The binder covered a surface of a KTSC domain-containing protein from Alphaproteobacteria that was made up of several strands, the adjoining loops, a helical stretch and part of the N-terminal segment. The design was a helical minibinder of 79 residues.

Target sequence: MPSSVIADYTYDDESETLFVRFRPSGRLYAYLEVLLETVAALDAATSKGRYFNARIRDAFAFVAIEPSDPISRP

Starting binder sequence: MSEIEKILLKQLKEIDKILDEFLKYSKSGESKKLKEKYKKKFIESAKELEKKLNEVEKSEKIEDIKLNLDMFFSIVENQ

Modelled complex:
């Protein structure tokens, strides 16, 4: 379950946005227009990091979330 | 974790700091020279680490460092 690449992630279904925090830095990224079924597949994945890199990283637009942004939490 | 894995992880963390500087200067039009400086520094350091990662025995930790480094490249290229 815990990934050495992904520290945590949270999905907001209203905005269809997947927020992913990466190790080691803890930087937060918002992946846009990610469907709930993709998030469910990530939830079920044996390796979250491998699933993310294979299916999500290059498939969706994303933006970096600033540390000072209200959405970014340490 | 092996000694070589610890060294390579430390290099990844140093590259992460360079990425912080690149992103900081990517937001400011007045800092284009610094943005390009840190982009070049990132590319040099990241490619060196990538070469070293390809030369060591595969392990779960080495693969994780590669995945993180690939994400760093993606971030820089999206700027």
């Amino acid at each position: 379950m815990p990934s050495s690449v992904i520290a945590d992630y949270t999905y907001d279904d209203e905005s269809e946005t997947l927020f992913v925090r990466f190790r080691p830095s803890g930087r937060l990224y918002a992946y846009l227009e990610v469907l709930l079924e993709t998030v469910a597949a990530l939830d079920a994945a044996t390796s979250k990091g491998r699933y993310f890199n294979a299916r999500i990283r290059d498939a969706f637009a994303f933006v970096a979330i600033e540390p000072s942004d209200p959405i970014s939490r340490p | 974790m092996s000694e070589i894995e610890k060294i390579l992880l430390k290099q990844l963390k140093e590259i992460d700091k360079i990425l912080d500087e690149f992103l900081k200067y990517s937001k400011s039009g007045e800092s284009k020279k610094l943005k390009e400086k840190y982009k070049k520094k990132f590319i040099e350091s990241a490619k060196e680490l990538e070469k070293k990662l390809n030369e060591v025995e595969k392990s779960e930790k080495i693969e994780d460092i590669k995945l993180n480094l690939d994400m760093f490249f993606s971030i820089v290229e999206n700027q």

All structures described here, and all gains, losses and neutral results, were computed rather than measured. Each variant was compared with the parent sequence, meaning the best design obtained up to that point.

## Variant 1: N68D+S74R

N68D+S74R altered two residues in binder helix 3, whose original contacts were unknown because the starting design had no reliable placement on the target. Predicted engagement of the target intensified greatly, and the variant became the parent sequence. Asp68 lay against target Phe22 and Pro24 and hydrogen-bonded to Ser25 and Tyr29. Arg74 formed a salt bridge with target Asp58, rested on Phe62 and bonded to the backbone of Arg57, despite that residue's like charge. These polar contacts probably anchored the helix, although neither change was tested alone.

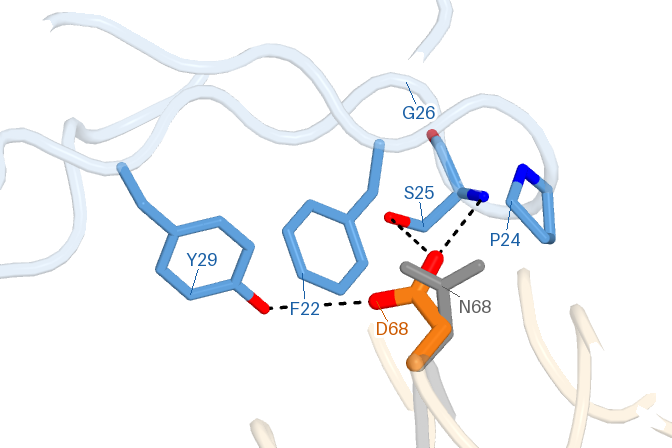
N68D near target Phe22, Pro24, Ser25 and Tyr29, with the old binder laid onto the new pose, the old side chain gray, the new one orange and target residues blue. These views use one predicted model apiece and draw its polar contacts as dashes; the discussion ignores those that don't recur across predictions.

## Variant 2: S59A+D64E+L67R

S59A+D64E+L67R replaced a loop serine that grazed target Met1, an aspartate hydrogen-bonded to target Ser3, Ser4 and Val5, and a leucine lying against target Val5 and Arg57. The combination was predicted to weaken binding severely, leaving no dependable pose. Arg67 may have been repelled by target Arg57, and the longer Glu64 may have overshot its partners.

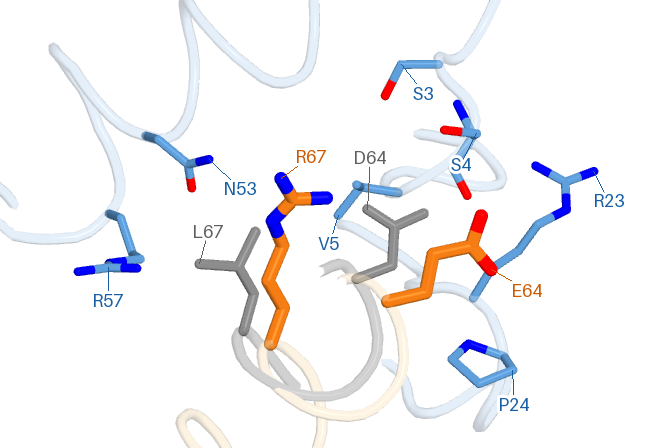
D64E and L67R near target Ser3, Ser4, Val5 and Arg57.

## Variant 3: D68N+F72A+R74L

D68N+F72A+R74L removed the two recently introduced charges, which faced target Ser25 and Asp58, along with a phenyl ring resting on Ser25. With these changes, the modelled binder appeared to bind far less tightly and could not be placed reliably. This was consistent with anchoring by binder Asp68 and Arg74, though losing Phe72 may also have mattered.

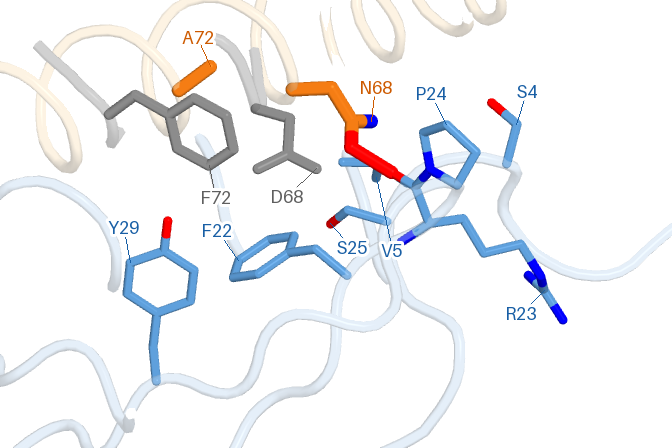
D68N and F72A near target Phe22, Pro24, Ser25 and Tyr29.

## Variant 4: K27R

K27R replaced a lysine in binder helix 1 that formed a salt bridge with target Glu66. The computed effect on binding was detrimental. Arginine kept the bridge, but binder Glu60 and Asp64 lost hydrogen bonds to the target's N-terminal serines, suggesting that the larger side chain shifted the binder in this background.

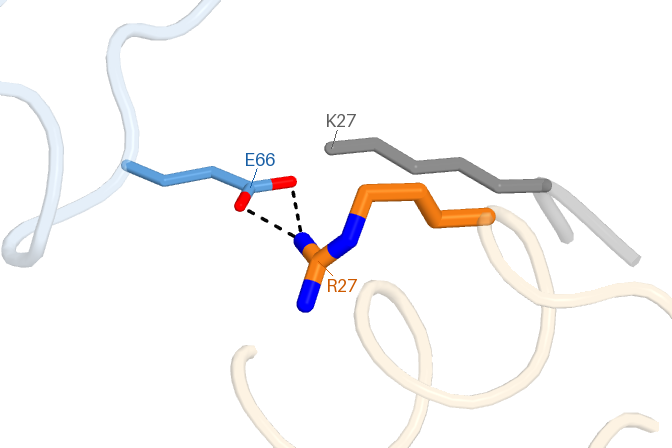
K27R beside target Glu66.

## Variant 5: L67M

L67M exchanged the leucine that touched target Val5 and Arg57 and bonded to the latter through its backbone. Predicted engagement waned sharply. Met67 retained only the Val5 contact, and the binder gained contacts with target Arg27 while losing others with Ser4 and Ser25. A branched leucine may have seated helix 3 better than the longer, more flexible methionine.

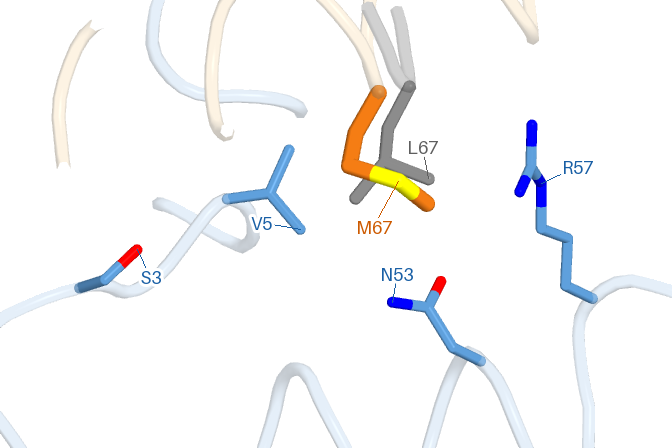
L67M near target Ser3, Val5, Asn53 and Arg57.

## Variant 6: D70A+I75M

D70A+I75M removed an aspartate paired with target Arg57 and replaced an isoleucine lying on target Tyr29 and Ala64. The pair greatly weakened predicted binding, and no credible pose remained. Loss of the salt bridge was a plausible cause, but could not be separated from the change at position 75.

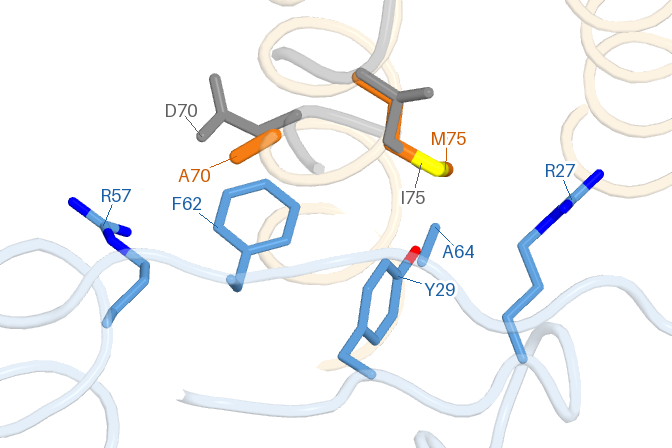
D70A and I75M near target Tyr29, Arg57, Phe62 and Ala64.

## Variant 7: M71L

M71L altered the methionine nestled among target Phe22, Tyr29, Arg57 and Phe62. With leucine there, the binder was expected to bind far less tightly, and its placement became uncertain. Both residues are hydrophobic, so shape was the likely reason: an unbranched methionine can reach between aromatic rings where leucine may not fit.

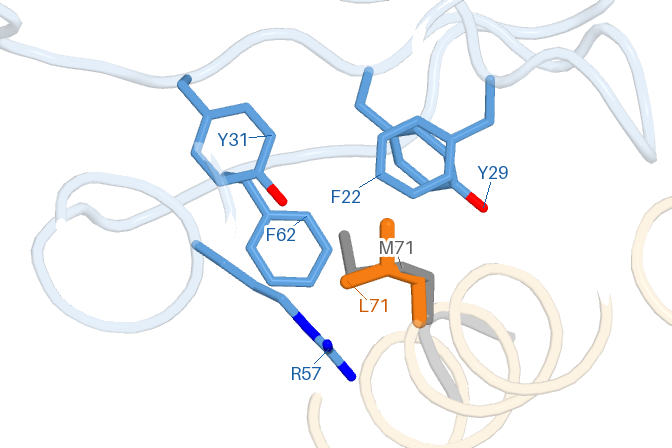
M71L among target Phe22, Tyr29, Tyr31, Arg57 and Phe62.

## Variant 8: D16S+K24Y+I75A

D16S+K24Y+I75A replaced an aspartate salt-bridged to target Arg27, a lysine without a consistent partner, and the isoleucine on target Tyr29 and Ala64. The predicted effect was favorable, and all three changes entered the parent sequence. Ser16 hydrogen-bonded to target Arg27 through both backbone and side chain, and binder Leu19 settled against the same arginine. Tyr24 only brushed target Glu66, as Ala75 did target Phe62 and Ala64. Meanwhile, binder Lys27 lost its salt bridge and Asp64 its bonds to the target backbone. A better fit around target Arg27 may have outweighed these losses, but no single change could be credited.

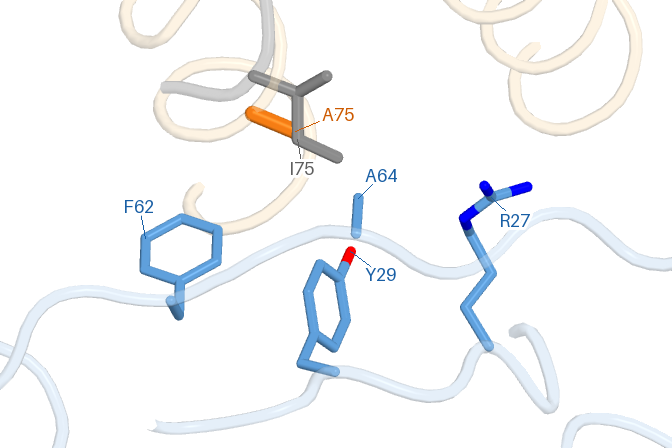
I75A near target Arg27, Tyr29, Phe62 and Ala64.

## Variant 9: L67M

L67M was repeated in the new parent sequence, where the leucine touched only target Val5. Modelled engagement of the target declined. Methionine reached target Asn53 as well as Val5, so the contacts did not explain the loss, although both tests pointed to a preference for leucine's shape.

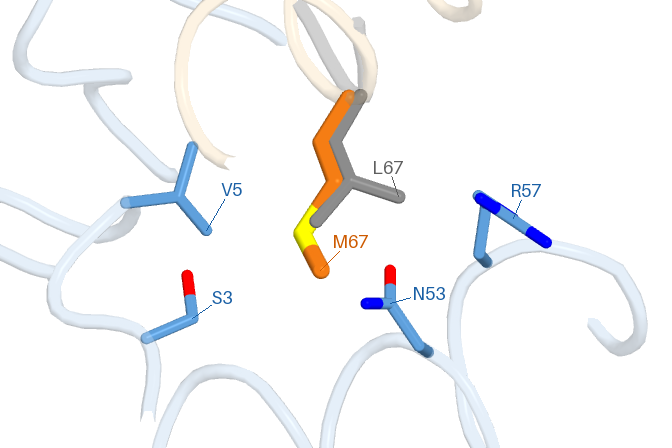
L67M beside target Val5, Asn53 and Arg57.

## Variant 10: K27E

K27E reversed the charge of a lysine that now lightly touched target Ala64 and Glu66. The change was predicted to weaken binding. Glu27 made no lasting contact, probably because a carboxylate was poorly suited to the neighborhood of target Glu66.

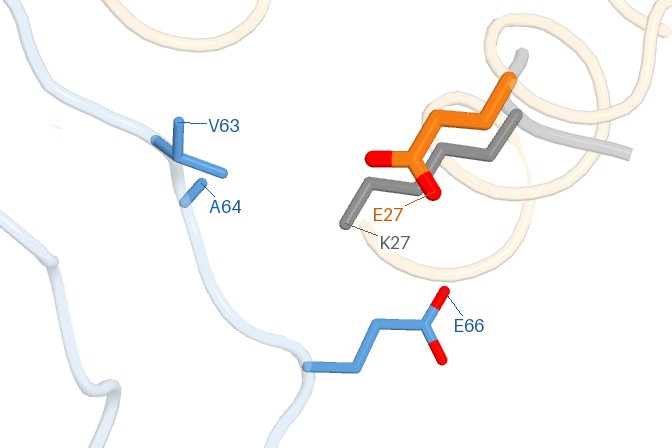
K27E near target Val63, Ala64 and Glu66.

## Variant 11: D64Y+A75L

D64Y+A75L replaced the aspartate bonded to target Ser3 and Ser4 and the alanine skimming target Phe62 and Ala64. With both changes, the modelled binder appeared to hold the target much less tightly. Tyr64 lay along target Ser3, Ser4 and Val5 with a bond to the Ser3 backbone, while Leu75 met target Tyr29, Phe62 and Ala64. The added packing may not have repaid the loss of the aspartate's hydrogen bonds, or either larger residue may have crowded the interface.

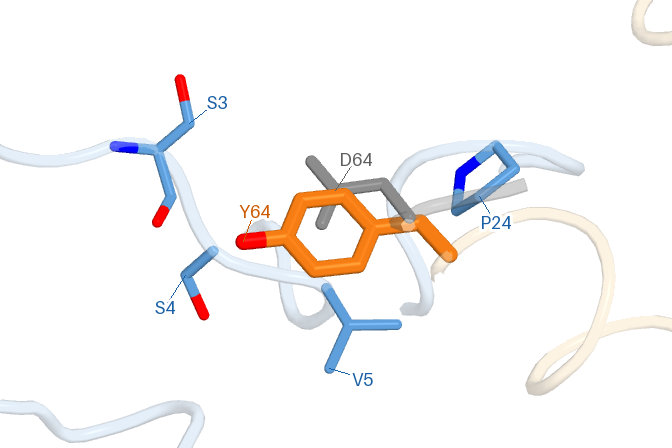
D64Y near target Ser3, Ser4, Val5 and Pro24.

## Variant 12: E60Y

E60Y replaced a helix 3 glutamate in marginal contact with target Pro2, Ser3 and Ser4. The computed effect was essentially neutral, and the change was not retained. Tyr60 rested on target Met1, Pro2 and Ser3. Elsewhere, binder Glu21 and Tyr24 gained contacts with target Arg73, and binder Lys27 bonded to the target Ala64 backbone. Most of these additions involved the target's chain ends, which may have been too mobile to contribute much.

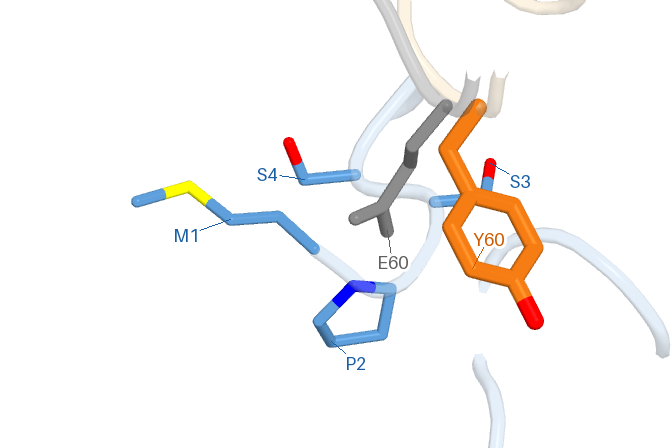
E60Y near target Met1, Pro2, Ser3 and Ser4.

## Variant 13: S16R+K27Q

S16R+K27Q replaced the serine bonded to target Arg27 and the lysine near target Ala64 and Glu66. Predicted engagement diminished. Arg16 bonded to the target Ser25 backbone but lay against the like-charged target Arg27, which lost its contact with binder Leu19. Gln27 merely grazed target Ala64. Both charge repulsion and the removal of a positive charge near Glu66 could have contributed.

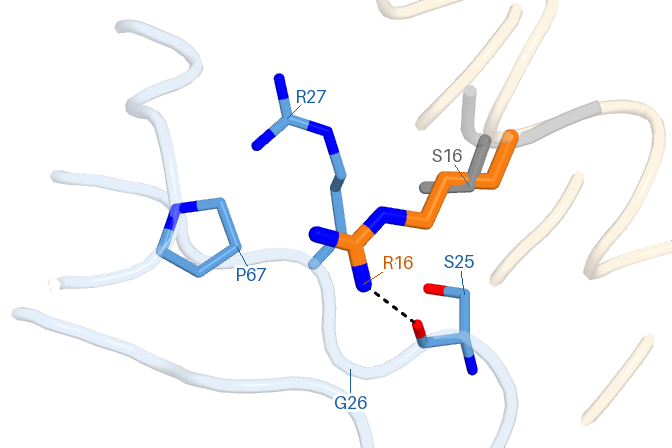
S16R near target Ser25, Gly26, Arg27 and Pro67.

## Variant 14: L9A+L12Y+S16R

L9A+L12Y+S16R changed the same serine and two helix 1 leucines that together covered target Pro24 and Ser25. The combination greatly weakened computed binding and left no trustworthy pose. Shrinking one leucine and enlarging the other may have spoiled the fit over this loop, compounding any repulsion from target Arg27.

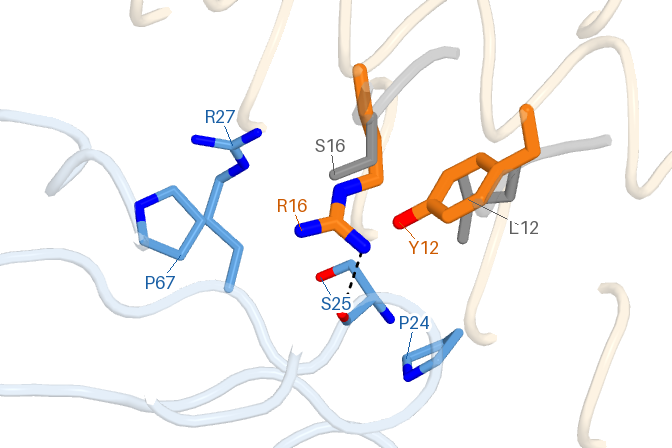
L12Y and S16R near target Pro24, Ser25 and Arg27.

## Variant 15: A75K

A75K replaced the alanine at the edge of target Phe62 and Ala64. With lysine there, the binder was predicted to bind far less tightly and lacked a well-defined placement. A long, charged side chain was probably costly to accommodate against this largely nonpolar patch.

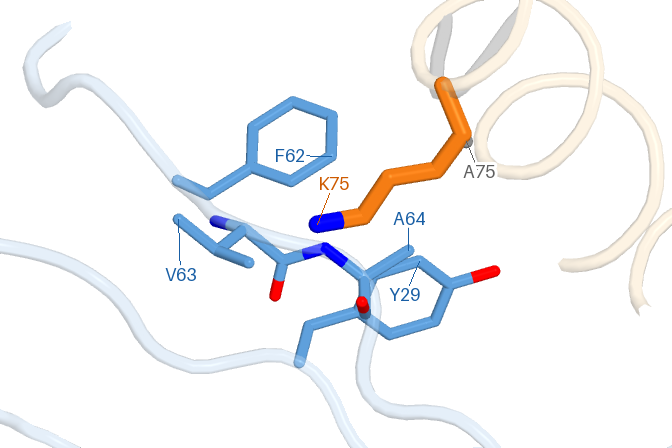
A75K, laid onto the earlier design's pose, near target Tyr29, Phe62, Val63 and Ala64.

## Variant 16: K27R

K27R was revisited in a parent sequence whose lysine only brushed target Ala64 and Glu66. The predicted effect on binding was favorable, and the change was kept. Binder Arg27 formed a salt bridge with target Glu66 and a hydrogen bond to the Ala64 backbone. In variant 4, lysine had already supplied that bridge, so arginine's longer reach seemingly became useful only after D16S+K24Y+I75A had rearranged the interface.

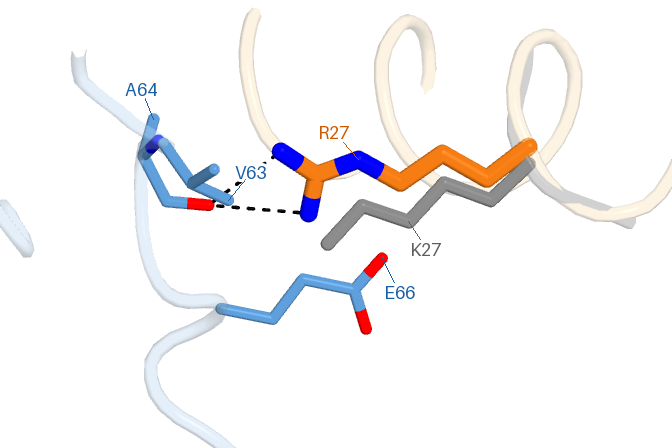
K27R near target Val63, Ala64 and Glu66.

## The final design and the target's preferences

The best design, variant 16, carried D16S+K24Y+K27R+N68D+S74R+I75A and was predicted to bind far better than the starting sequence.

Final binder sequence: MSEIEKILLKQLKEISKILDEFLYYSRSGESKKLKEKYKKKFIESAKELEKKLNEVEKSEKIEDIKLDLDMFFRAVENQ

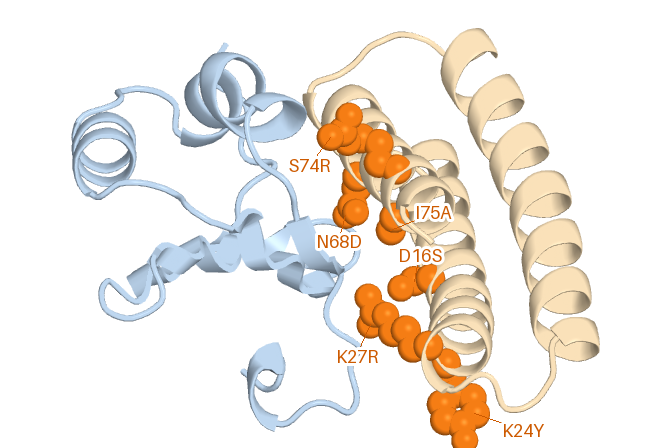
The final complex, with the target pale blue, the binder pale orange and side chains that differ from the start shown as orange spheres.

On binder helix 3, the predictions favored a hydrophobic center flanked by polar anchors. Met71 fitted the target's aromatic cluster of Phe22, Tyr29, Tyr31 and Phe62, and Leu67 suited target Val5. Around them, aspartates at binder positions 64, 68 and 70 met the target's N-terminal serines, Ser25 and Arg57, respectively, while Arg74 paired with target Asp58 and Phe72 covered target Ser25 and Arg27. On helix 1, the favored arrangement placed Leu9 and Leu12 over target Pro24, and Ser16, Leu19 and Asp20 around target Arg27. Apart from Met71 and Leu67, these assignments rested on combined changes or on contacts alone. Arginine at binder position 27 was favored opposite target Glu66, but only where lysine no longer formed the salt bridge.

The predictions disfavored interchanging leucine and methionine at binder position 67 or 71, an acid at 27, lysine at 75 and, less certainly, arginine at 16 or a larger residue at 64. Extra packing against the target's N-terminal tip brought no expected benefit.